The target is thioredoxin from Latilactobacillus: MIQTVTEQNIASFVQTQPLVILDFWADWCAPCRIMTPMITELHEQLADQFGLGTVDVEDQAALAEQYAIQSVPTLLIFKNGQATEKVTGAFPKEKLKRYLDKKIAEM

The starting binder is a nanobody, numbered sequentially along its chain: QLQLVESGGGLVQAGGSLRLSCTASGSYDSMGWFRQGPGKEREFVAVILVEDDFTYYVDSVKGRFTISRDNAKNTLYLQMNSLKSEDTAVYYCAALAPSGSLKAYWGKGTRVTVSS

All structures and binding outcomes described here are computed predictions, not measurements.

What happens with S30W, which enlarges a serine in the binder's CDR1 loop that touches only target P31? Predicted affinity increases, and this design becomes the parent. The tryptophan lies against target W28, C29, A30 and P31 and hydrogen-bonds to the backbone of target V72. Nearby, binder D29 gains a hydrogen bond to target S71, and binder L96 trades target P31 for S71. The indole probably helps by combining a broad nonpolar face with a well-placed NH donor.

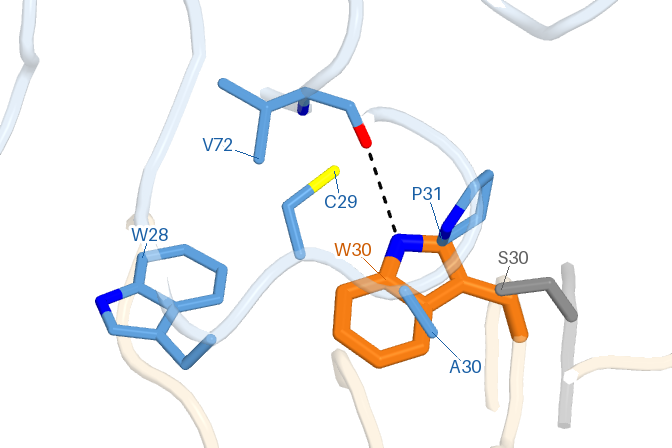
S30W, with the old side chain in gray, the new one in orange, and target W28, C29, A30, P31 and V72 in blue. The close-ups each come from a single predicted structure, whose polar contacts are dashed; some don't hold up in repeat predictions, and the text doesn't count them.

Binder L96, at the start of CDR3, rests against target W28 and S71, so how does the polar substitution L96Q fare? It is predicted to be neutral, and the parent stays. Glutamine keeps both contacts and hydrogen-bonds to S71, but binder W30 loses its bond to target V72. The gain and loss may cancel.

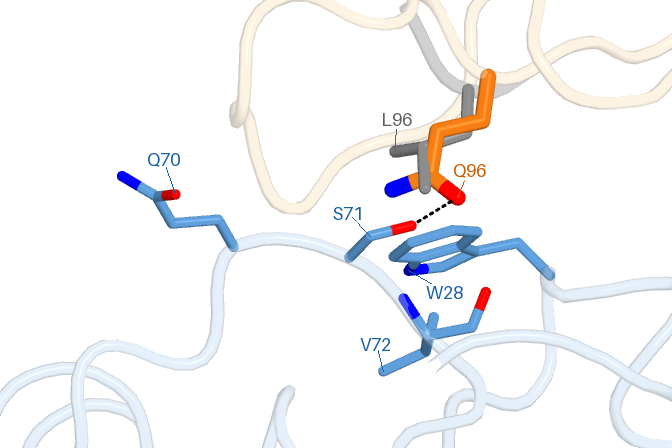
L96Q beside target W28, Q70, S71 and V72.

What about W30Y, a different aromatic where binder W30 covers target W28 through P31 and bonds to V72? The variant is a far poorer predicted binder and is dropped. It cannot be placed reliably on the target, so there are no new contacts to interpret. Tyrosine may be unable to match the indole's shape and donor position.

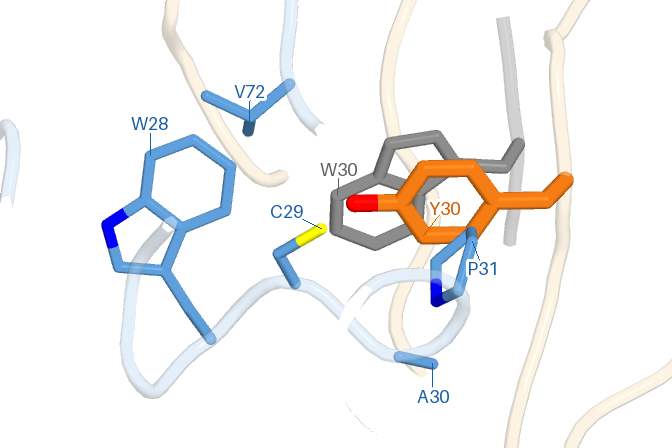
W30Y with target W28, C29, A30, P31 and V72.

In CDR3, binder L102 reaches target V57, I69, Q70 and S71. What does shortening it with L102V do? The substitution is expected to reduce affinity sharply, so leucine stays. Valine keeps target Q70 and S71 and picks up W28 and V72, but loses V57 and I69, suggesting that reaching those hydrophobic side chains matters.

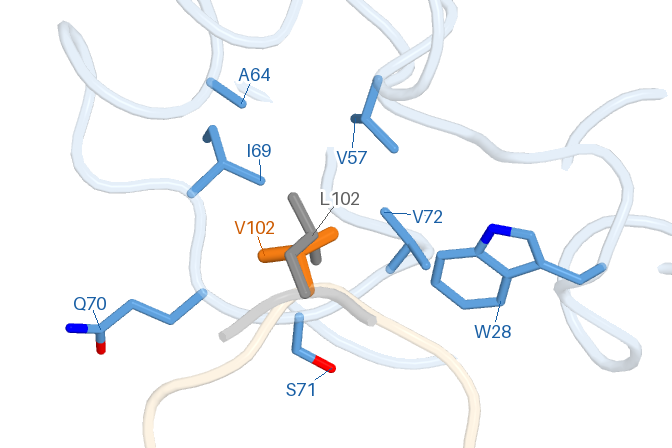
L102V among target W28, V57, I69, Q70, S71 and V72.

How does the binder respond to F54L, which removes a CDR2 ring lying against target I34? It is predicted to bind more tightly, and F54L joins S30W in the parent. Leucine leaves I34 and only grazes target P92, so the contacts do not explain the gain.

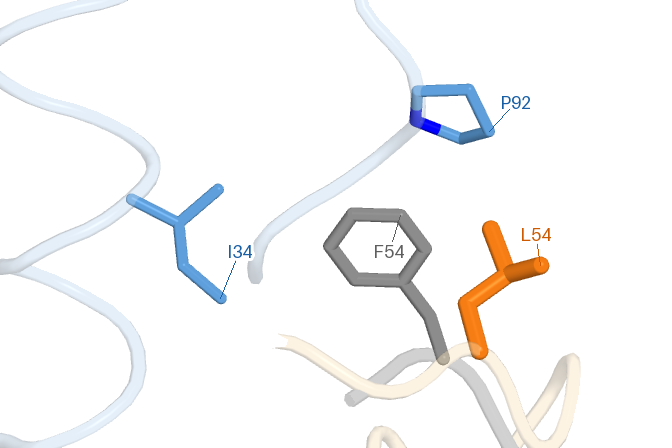
F54L near target I34 and P92.

What follows from W30D, which puts a small acid where the binder's indole spans target W28 through P31 and bonds to V72? Predicted affinity decreases steeply, and the parent is kept. Aspartate touches only target P31, while binder L96 shifts from target S71 back to P31. The likely cost is lost packing, together with a carboxylate's inability to donate a hydrogen bond.

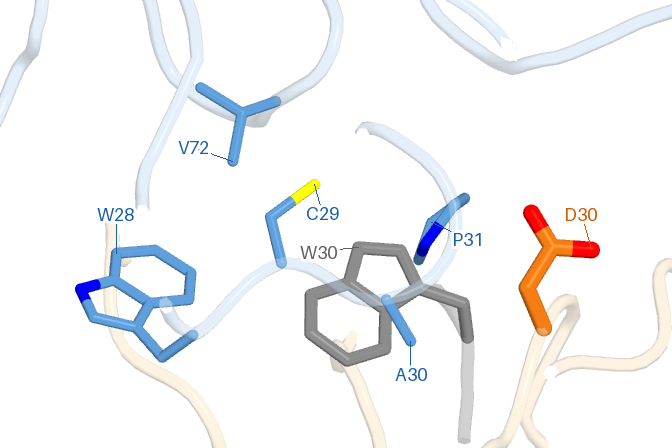
W30D facing target W28, C29, A30, P31 and V72.

Next door, binder M31 makes no lasting contact with the target. Does M31I matter? It is predicted to be deleterious and is not kept. Isoleucine makes no consistent contact either, so the interface offers no explanation. This position usually points into the nanobody core, where a branched residue might disturb the loop carrying W30.

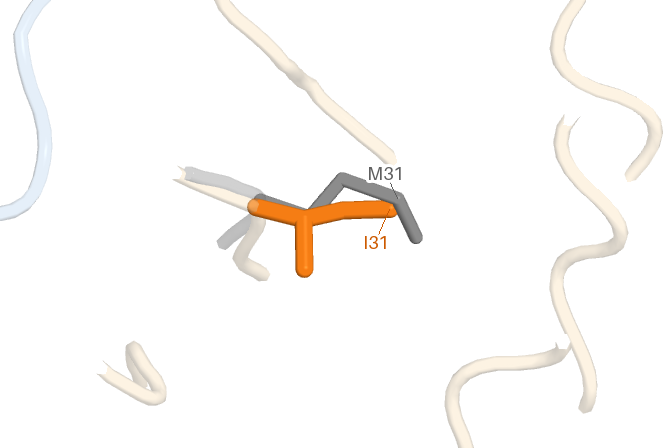
M31I, with no target residue close enough to be drawn.

Just beyond CDR2, binder Y56 leans on target I34. What if Y56L makes that pairing wholly aliphatic? The variant is predicted to bind more weakly, so tyrosine remains. Leucine still meets I34, leaving the cause unclear, though tyrosine's flat ring may fit the site more closely.

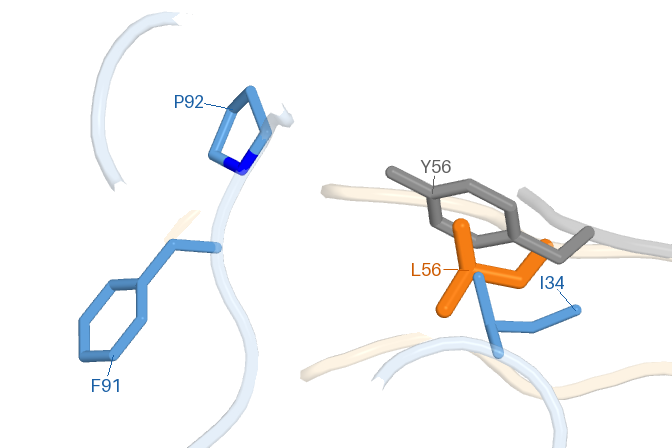
Y56L alongside target I34, F91 and P92.

What is the effect of K103P, at a binder CDR3 lysine that only brushes target W28? It is predicted to be strongly deleterious and is discarded. Proline brushes W28 too, but neighbouring binder L102 gains target W28 and loses V72. Proline restricts the backbone and lacks an amide hydrogen, so it may distort the loop.

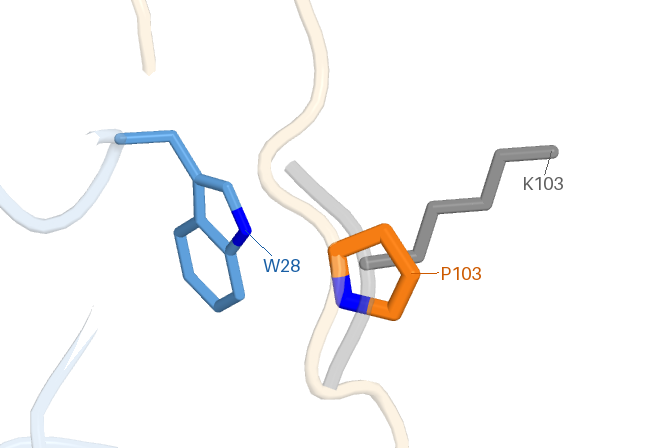
K103P next to target W28.

With F54L in the parent, binder L102 touches target V57, I69, Q70, S71 and V72. How does L102V fare in this trial? Predicted affinity decreases, though less drastically than before, and leucine is retained. Valine contacts target W28, Q70 and V72. Both valine variants lose V57 and I69, which supports the idea that side-chain length counts here.

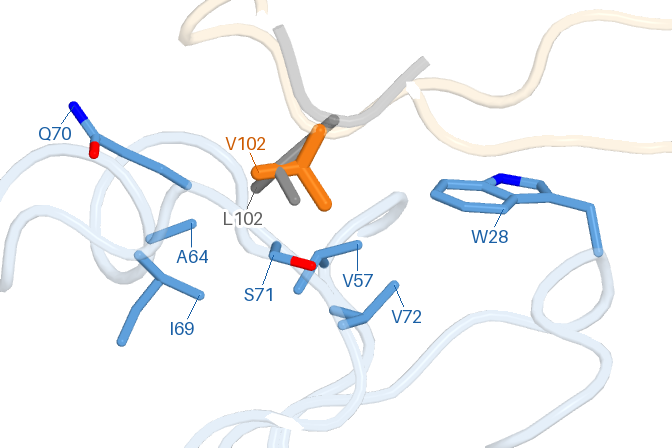
L102V in the F54L background, with target W28, V57, I69, Q70, S71 and V72.

Binder A104, late in CDR3, sets its methyl group against target W28. What comes of adding hydrophobic bulk with A104L? The result is a much poorer predicted binder, and alanine stays. Leucine touches target W28, but binder F34 and W106 both lose contact with it. Alanine probably leaves room for those aromatics to close around the target's ring.

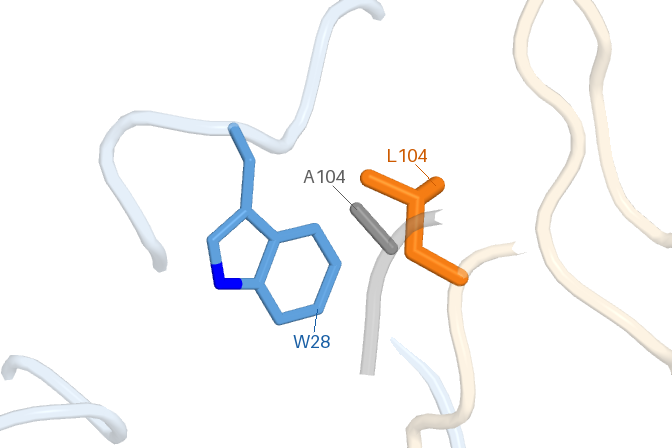
A104L against target W28.

How about a larger ring, Y56W, where the binder's tyrosine meets target I34? This substitution is expected to reduce affinity, and the parent stands. Tryptophan keeps I34 and adds target A90 and F91, so wider contact is no guarantee of improvement. Taken with Y56L, this suggests that tyrosine's particular shape or hydroxyl suits the position.

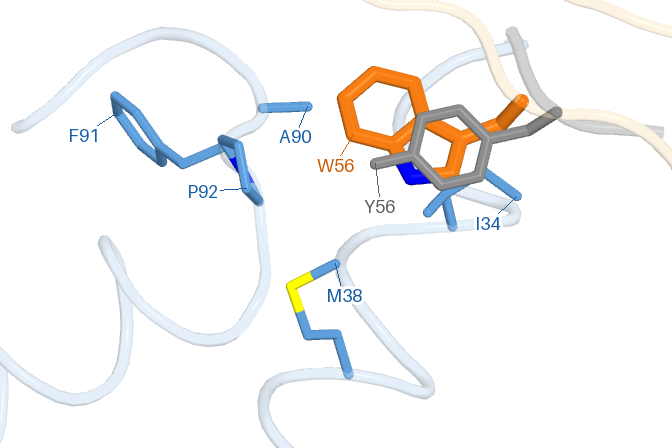
Y56W with target I34, M38, A90, F91 and P92.

What does K103M do, replacing the binder lysine that skims target W28 with a flexible, uncharged chain? The design is predicted to bind more weakly and is set aside. Methionine makes the same glancing contact, which leaves the loss unexplained. Since proline also fares poorly here, lysine's charge or its compatibility with water may be useful.

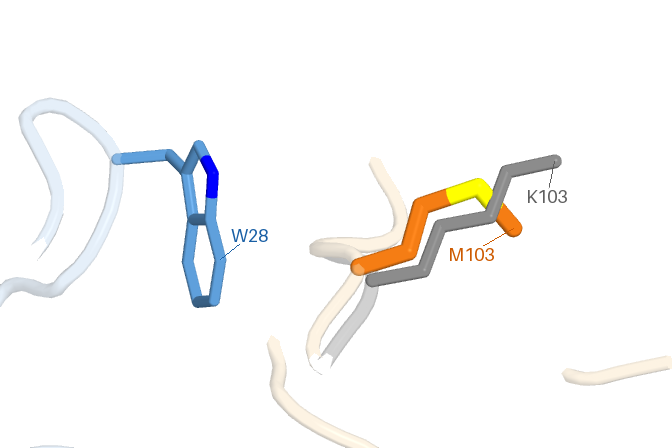
K103M near target W28.

Where binder L96 lies against target W28 and S71, what does the charged substitution L96D bring? Predicted affinity decreases, so the parent keeps leucine. Aspartate only grazes target S71 and V72, and binder W30 loses its hydrogen bond to V72. The neutral L96Q also loses that bond but keeps the packing and adds a bond of its own, whereas aspartate appears to offer no compensation.

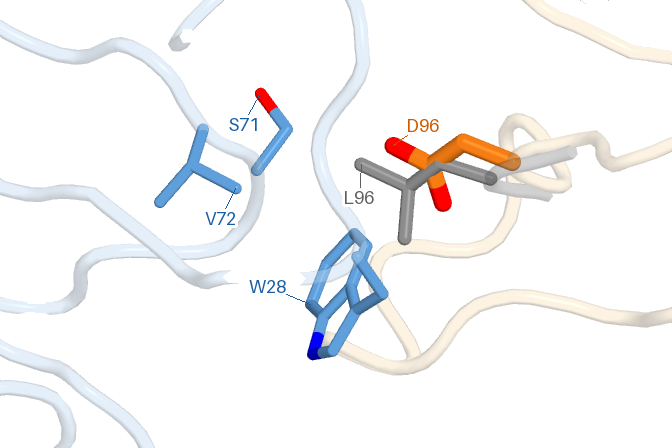
L96D beside target W28, S71 and V72.

Binder W30 still covers target W28 through P31 and bonds to V72. How does W30Y behave with F54L present? It is expected to reduce affinity greatly, and tryptophan stays. Tyrosine touches only target C29 and P31 and makes no bond to V72, which binder L102 also stops touching. Serine, aspartate and tyrosine all fall short here, pointing to the indole's combination of area and donor geometry.

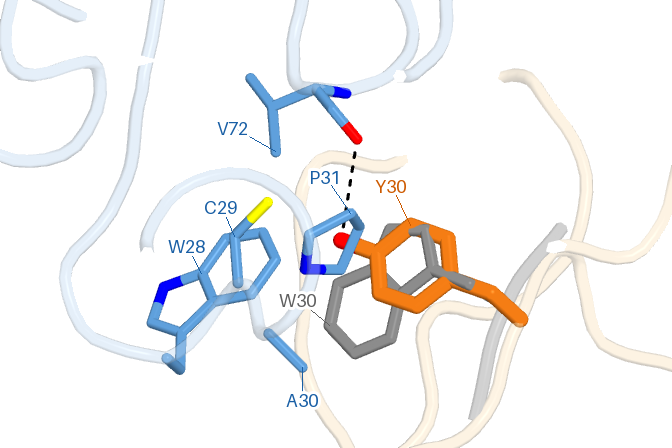
W30Y in the F54L background, with target W28, C29, A30, P31 and V72.

In CDR2, binder D52 makes only faint contact with target P92. What happens when D52Y swaps the acid for an aromatic? The substitution is predicted to be beneficial and is carried forward. Tyrosine settles against target F91, P92 and K95. Its ring probably suits the phenylalanine, the proline and the lysine's hydrocarbon stem better than a short carboxylate does.

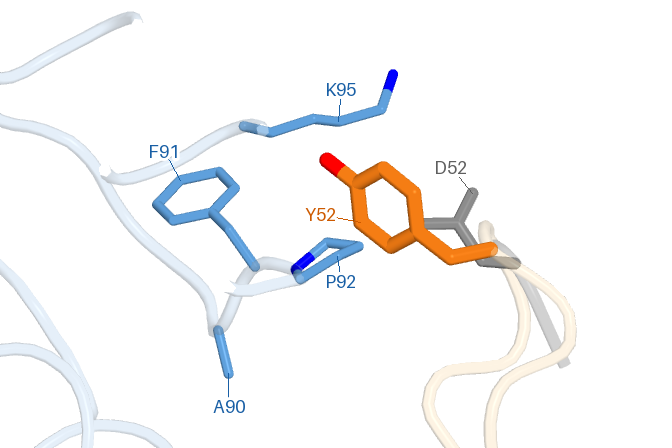
D52Y among target A90, F91, P92 and K95.

The best design overall carries S30W, D52Y and F54L, and is a far better predicted binder than the start, with a confidently modelled interface: QLQLVESGGGLVQAGGSLRLSCTASGSYDWMGWFRQGPGKEREFVAVILVEYDLTYYVDSVKGRFTISRDNAKNTLYLQMNSLKSEDTAVYYCAALAPSGSLKAYWGKGTRVTVSS

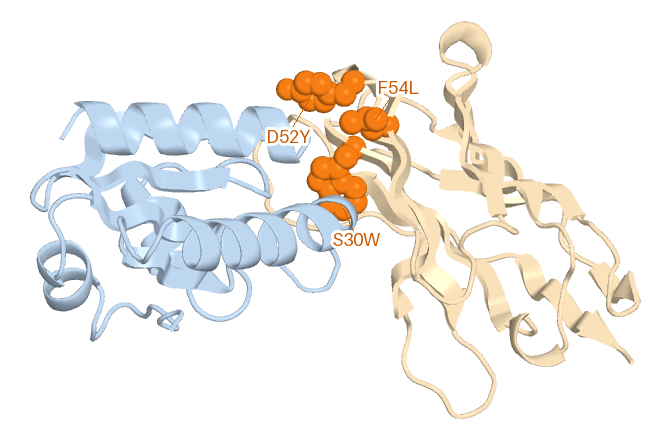
The whole final complex, with the target in pale blue, the binder in pale orange, and the side chains changed by S30W, D52Y and F54L as orange spheres.

What, then, does this target want from a binder? The predictions favor close, mostly hydrophobic packing around target W28 through P31. Binder W30 is central, covering that stretch and bonding to the backbone of target V72. Binder F34, L96 and W106 surround target W28, with a small A104 apparently leaving them room, while binder L102 supplies the length to reach target V57 and I69. On the other flank, the predictions favor binder Y56 against target I34, Y52 against target F91, P92 and K95, and leucine over phenylalanine at binder position 54.

Within the binder, they disfavor smaller residues at 30, valine at 102, added bulk at 104, leucine or tryptophan at 56, and aspartate at 96, although glutamine is tolerated there. They also favor keeping M31 and K103, and especially avoiding proline at 103, even though these positions hardly meet the target.